Target, a DUF416 family protein from Myroides: MVCSNLPWVFSKKLYVDPSTFHSELEKCYQSIATNKNLSLTNDQAIINYPEIIVQYQAWITTLDDLLACEDLLDGEDITEEDPDDENGCYLVEIQATLTAANLQYFTIGELLFKIHNLLSNKNLNEVNTFDSISLGEVDEIPIYYLNCK

Starting binder, a 65-residue minibinder: DKLMERYLRWFGRRTPENQLNPGFLSQQEYFLKVVIKQARKKGESQEVIDSYEAELRRVQALMAQ

Predicted structure:
């Protein structure tokens, strides 16, 4: 299931406690819900894999901004590029390996919590609102594309 | 052209269904706008800039569908 009508805005706010993030995500869901008595179901599996790669774009200042689970897409080399003259950063494509806490599947809440925290130390762009997750390549570890609007 | 090679790596490998996704198209549009601005600042040839602008128009046309 793709949650294309859940307009979560990614930001630099780091969430340490998953329950705090889920409360904010519920507020986001309620802001667009036709029926205010419905809540965002956080026990529904949306990705039935214990481990995935998520691929997304972000602005980084240096390679040190990459987290341990993150790598630049193959063929990327920012060492020979000049940073953008307006923001001093490099626009890159990143792959991150995520492991579901239950080692079985991801819920939308867990997925967005983990993605949000991956992006929280990056410089944000105008395309920063969650749209959907698209399954791409399926090999040993499936690759999912983050789509933002 | 390094910017075109990066564009093709980032956006050229997606399935046909993913290539019409609204979020994907928005990200393409954003990247192309960034690249065009950078190309103008660096003084790239008008031919190079025109190629990126043509691709931007193609993406924007798909977004309007």

The site on the target combined a strand surface, including Q57, W59, L91 and Y145, with an acidic loop running from D74 to E86. The binder met it with two helices and the loop between them. All structures and binding outcomes here were predicted by a model, and none was measured. Each mutant was compared with the incumbent, the best design up to that point.

## Mutant 1: R6Y

R6Y, in helix 1, made the binder far less likely to bind, by the model. Arginine had formed a salt bridge with target E81, which neutral tyrosine cannot do. That loss may explain why no reliable pose emerged.

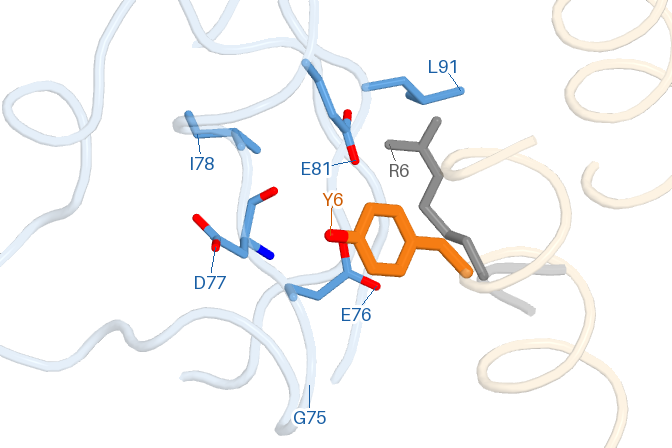
R6Y overlaid on the earlier pose near target E76 and E81, with the old side chain gray, the new one orange and target residues blue. The close-ups each come from a single predicted structure, whose polar contacts are dashed; some don't hold up in repeat predictions, and the text doesn't count them.

## Mutant 2: F24L and Q27L

With F24L and Q27L in helix 2, the model judged binding far less likely and could not place the binder confidently. F24 had only grazed target N147, while Q27 had packed against it and hydrogen-bonded to the target's C148 backbone. Leucine cannot make that bond, though neither swap was tested alone.

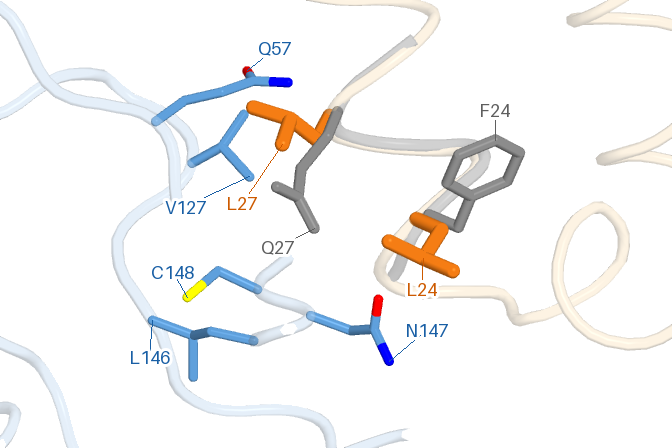
F24L and Q27L overlaid on the earlier pose, beside target N147 and C148.

## Mutant 3: R6L

R6L lowered the predicted likelihood of binding. Leucine traded the salt bridge to target E81 for packing on target I78, and binder W10 lost hold of target E76. New salt bridges from binder R9 and K42 apparently did not compensate.

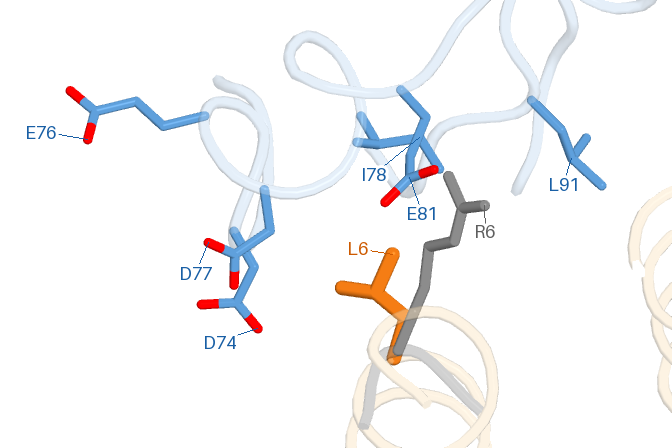
R6L with target E76, I78 and E81.

## Mutant 4: N18I and K41R

N18I and K41R left binding about as likely as before, by the model. In the binder's loop, isoleucine replaced a hydrogen bond to the target's L135 backbone with packing on target S134. In helix 2, arginine added salt bridges to target D84 and D85. The effects may have cancelled, or both been small, and neither swap was kept.

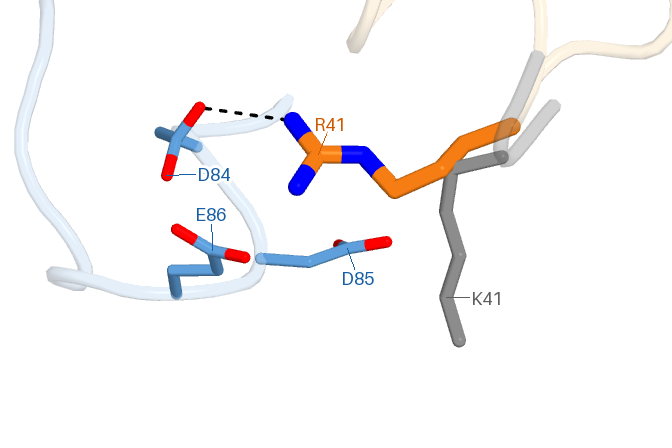
K41R with target D84, D85 and E86.

## Mutant 5: Y30N

Y30N, in helix 2, was less likely to bind, by the model. Tyrosine had packed against target W59 and hydrogen-bonded to it. The shorter asparagine reached target N125 and V127 but not W59, a plausible cause of the decline. Binder R14, K37 and Q38 also lost polar contacts.

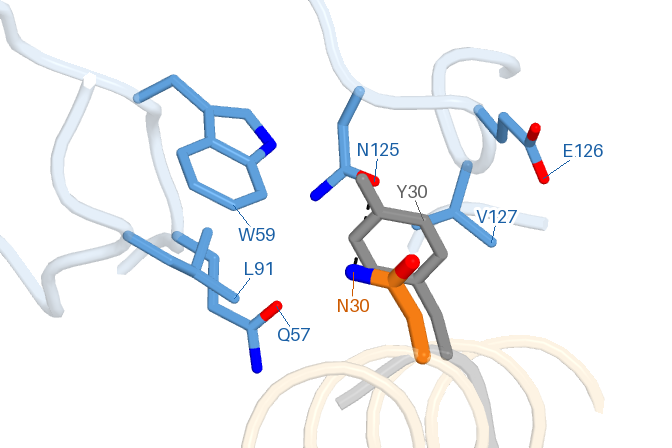
Y30N with target W59, N125 and V127.

## Mutant 6: N21D

The loop swap N21D made binding more likely, by the model, and became the incumbent. Asparagine had hydrogen-bonded to target S132 and packed on target N147, whereas aspartate lay against target M1. Elsewhere, binder R13 gained a salt bridge to target E137, and binder F31 left target L91. The benefit may have been indirect, since aspartate's own contact explains little.

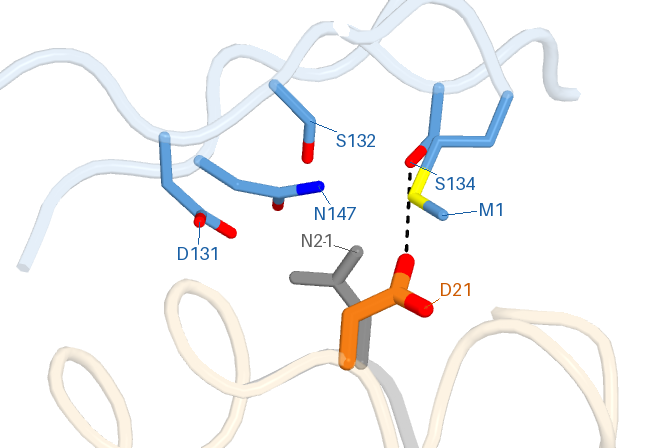
N21D with target M1, S132 and N147.

## Mutant 7: R6F

R6F was far less likely to bind, by the model, which found no dependable pose. In the incumbent, R6 packed on target E76 and paired with target E81. Like tyrosine, phenylalanine offered these acids a ring with no positive charge.

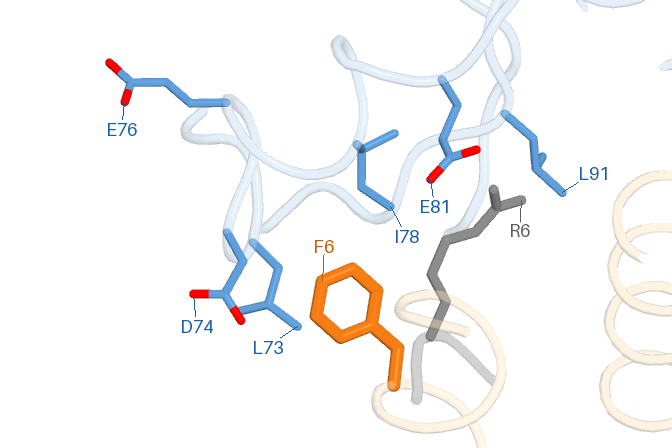
R6F with target E76 and E81.

## Mutant 8: T15S

T15S left the predicted chance of binding essentially unchanged. Neither side chain made a lasting target contact from this loop position, so the missing methyl group probably mattered little. T15 stayed.

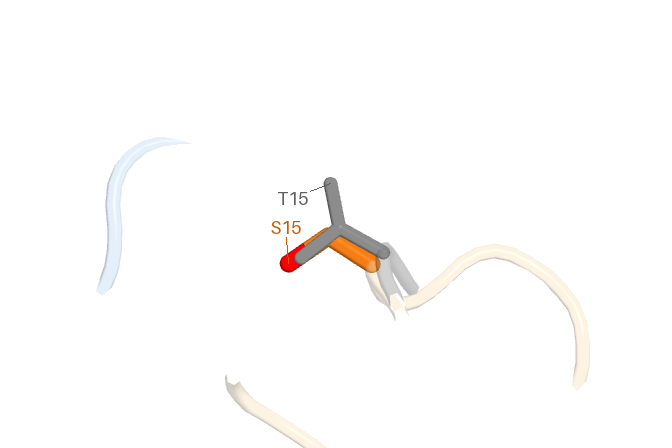
T15S, with no target residue near enough to draw.

## Mutant 9: R13S

After R13S, the model considered binding far less likely. Serine gave up the salt bridge to target E137 and merely brushed target Y145. Binder W10 also lost target E76 and L91. Despite gains along helix 2, the result suggests that this loop arginine helped seat the binder.

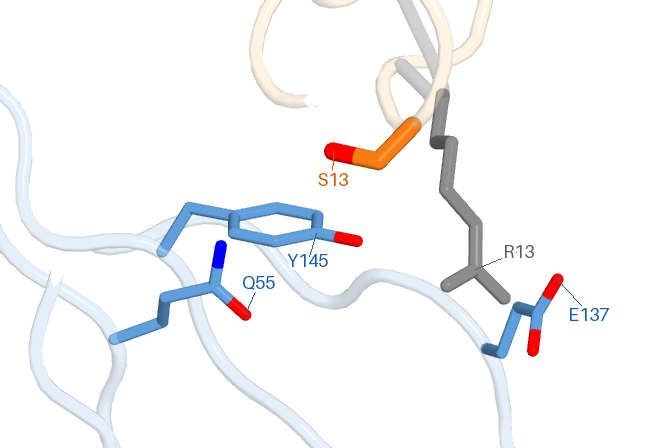
R13S with target E137 and Y145.

## Mutant 10: R6F and N18Q

R6F with N18Q was far less likely to bind, by the model, and had no trustworthy pose. R6F alone had done the same, so removing arginine from target E76 and E81 could account for it. Little could be learned about N18Q, where asparagine had only skimmed target S134 and L135.

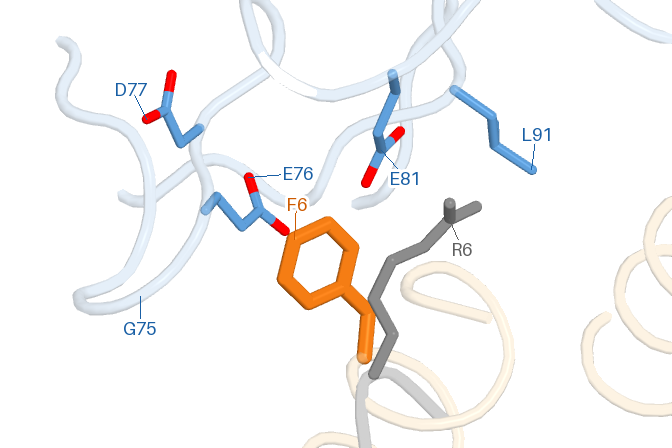
R6F with target E76, E81 and L91.

## Mutant 11: Y30E and V34A

Y30E and V34A together raised the modelled likelihood of binding, giving a new incumbent. Glutamate retained packing and a hydrogen bond with target W59, which asparagine had lost, and added a bond to target Q57 and packing on target L91. Alanine largely gave up valine's contact with W59. Binder Q27 gained bonds to target Q57 and L146, while binder Q38 and K41 lost contacts with the acidic loop. Smaller side chains may have let helix 2 settle against the strands, but neither swap can take sole credit.

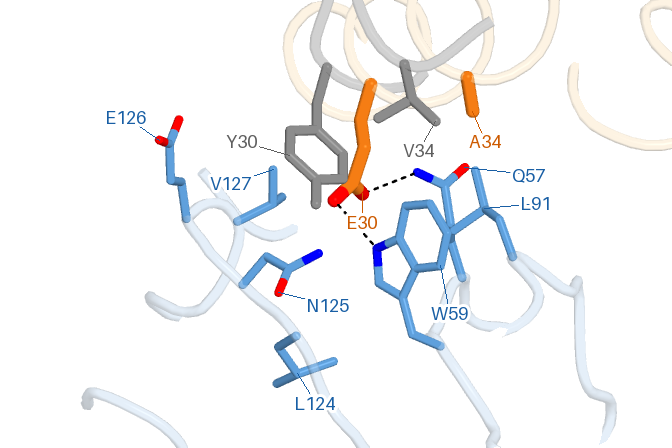
Y30E and V34A with target Q57, W59, L91 and V127.

## Mutant 12: R6F and A34V

R6F combined with A34V made predicted binding far less likely, leaving the pose uncertain. R6 had by now paired with both target E76 and E81 and hydrogen-bonded to the target's L91 backbone. Phenylalanine could make none of these bonds, which probably masked any effect of restoring valine near target W59.

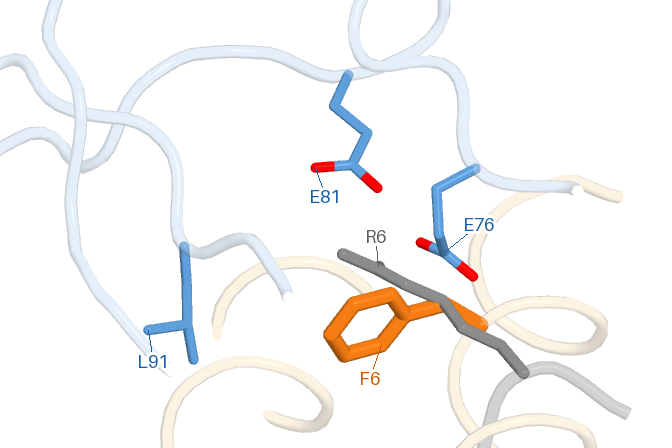
R6F overlaid on the earlier pose, beside target E76, E81 and L91.

## Mutant 13: N18Q

N18Q alone was more likely to bind, by the model, and took over as incumbent. Asparagine had scarcely reached target S134 and L135. Glutamine, one methylene longer, packed on S134 and hydrogen-bonded to the L135 backbone. Binder D21 exchanged its bond to target S132 for bonds to target S134 and N147, and no longer sat close to the like charge of target D131. Both the added reach and the reduced repulsion may have helped.

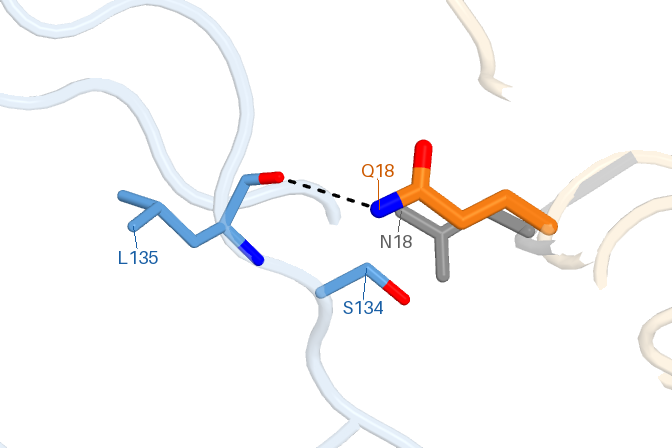
N18Q with target S134 and L135.

## Mutant 14: R6K and G23D

By the model, R6K with G23D was far less likely to bind, and no convincing pose was found. Lysine kept the charge but may not have reproduced arginine's bonds to target E76 and L91. G23 had bonded through its backbone to target D131, so aspartate there risked crowding and repulsion. Either swap could have been responsible.

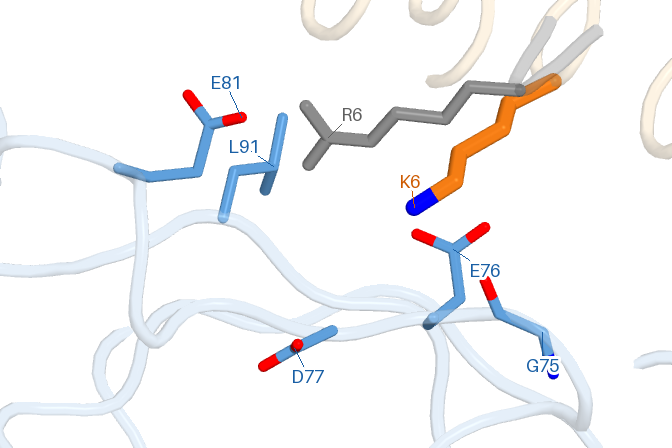
R6K overlaid on the earlier pose, beside target E76 and L91.

## Mutant 15: F11K

F11K, in helix 1, left the binder less likely to bind, by the model. Phenylalanine had only brushed target Q57, and lysine made no stable contact. Binder R9 lost target G75, and binder W10 lost target Q57 while gaining a bond to target E93. F11 may therefore have helped position its neighbors.

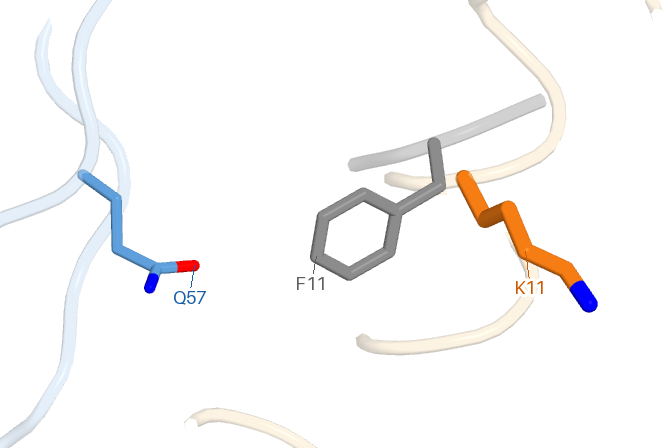
F11K with target Q57.

## Mutant 16: Q38I

Q38I, in helix 2, sharply reduced the predicted likelihood of binding. Glutamine had hydrogen-bonded to the target's D82 backbone. Isoleucine put a branched, nonpolar group by that acidic loop, which may be why the model could not settle on a pose.

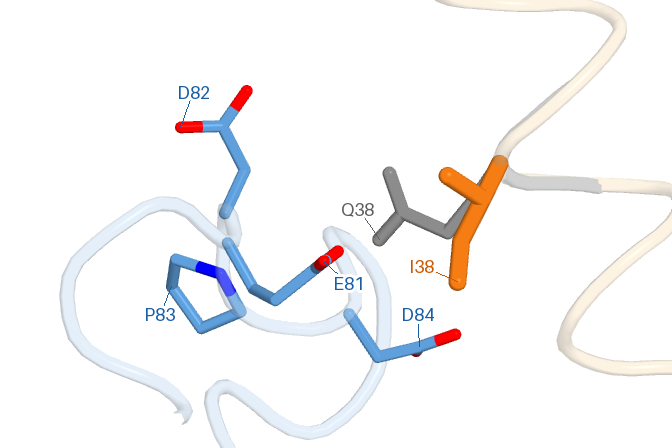
Q38I overlaid on the earlier pose, beside target D82, P83 and D84.

## Mutant 17: R14L and K41Y

The model rated R14L with K41Y far less likely to bind. R14 had packed on target Y145, but leucine found no steady partner. Tyrosine packed on target D82, which lysine had hardly touched. The pose shifted, and binder R9 and W10 lost bonds to target G75 and E76, respectively. Both swaps removed a positive charge near an acidic target, and their effects could not be separated.

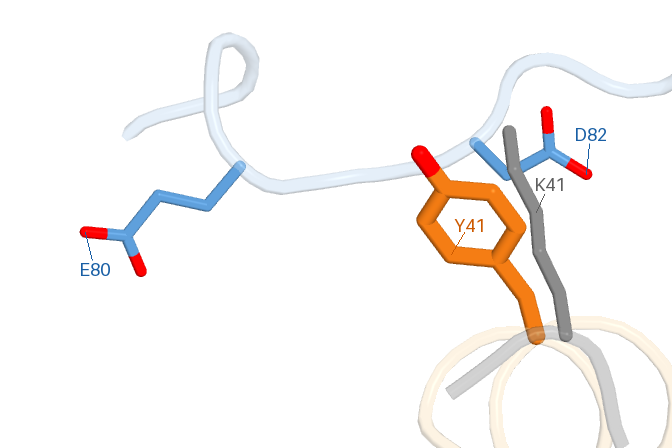
K41Y with target E80 and D82, the old binder overlaid on the new pose.

## Mutant 18: F11Y

F11Y made binding far less likely, by the model. Tyrosine lost phenylalanine's faint contact with target Q57. Binder R13 and R14 gained salt bridges to target E93, but binder R9 and W10 loosened from target G75, Q57 and E76. As with lysine, added polarity may have unsettled helix 1, though the contacts do not explain so large a drop.

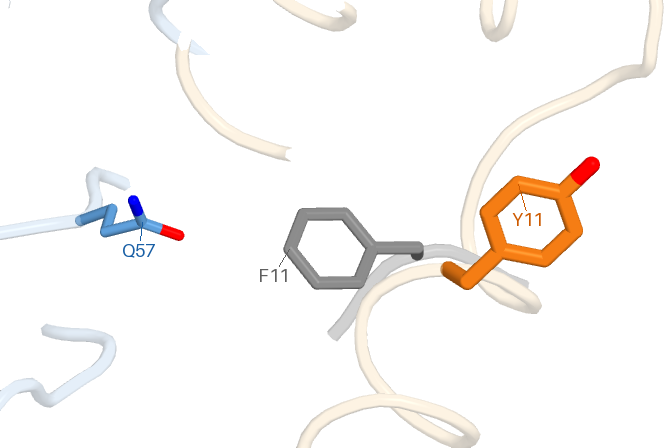
F11Y with target Q57.

## What the predictions favor

The best design was mutant 13, carrying N18Q, N21D, Y30E and V34A. By the model, it was far more likely to bind than the starting binder, and its interface was confidently predicted.

Final binder: DKLMERYLRWFGRRTPEQQLDPGFLSQQEEFLKAVIKQARKKGESQEVIDSYEAELRRVQALMAQ

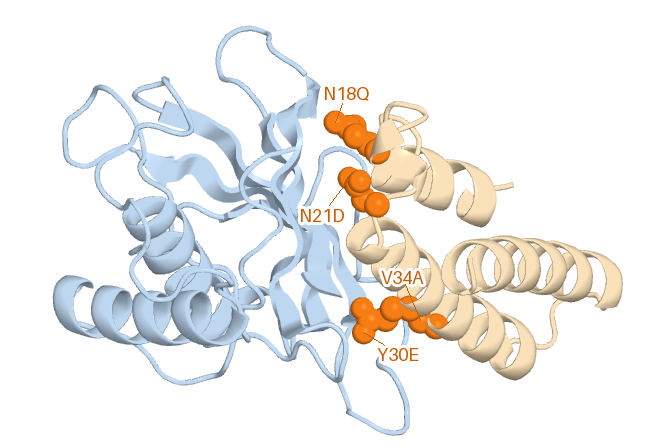
The final complex, with the target pale blue, the binder pale orange and the side chains changed from the start as orange spheres.

The predictions favored arginine at binder position 6, facing the acidic loop, and at 13, facing target E137. They favored polar side chains with enough reach: Q18 to the target's L135 backbone, Q38 to its D82 backbone and, paired with a small A34, E30 to target Q57 and W59. Aspartate was preferred to asparagine at 21.

Binder W10 lay across target Q57, E76 and L91 to E93, and Q27 bridged target Q57 and C148. Neither was swapped alone, but W10 often lost contacts when predicted binding fell. The swaps to avoid were those that put uncharged groups at 6 or 13, isoleucine at 38, a short asparagine at 30, or a polar group in place of F11, despite its slight contact with the target.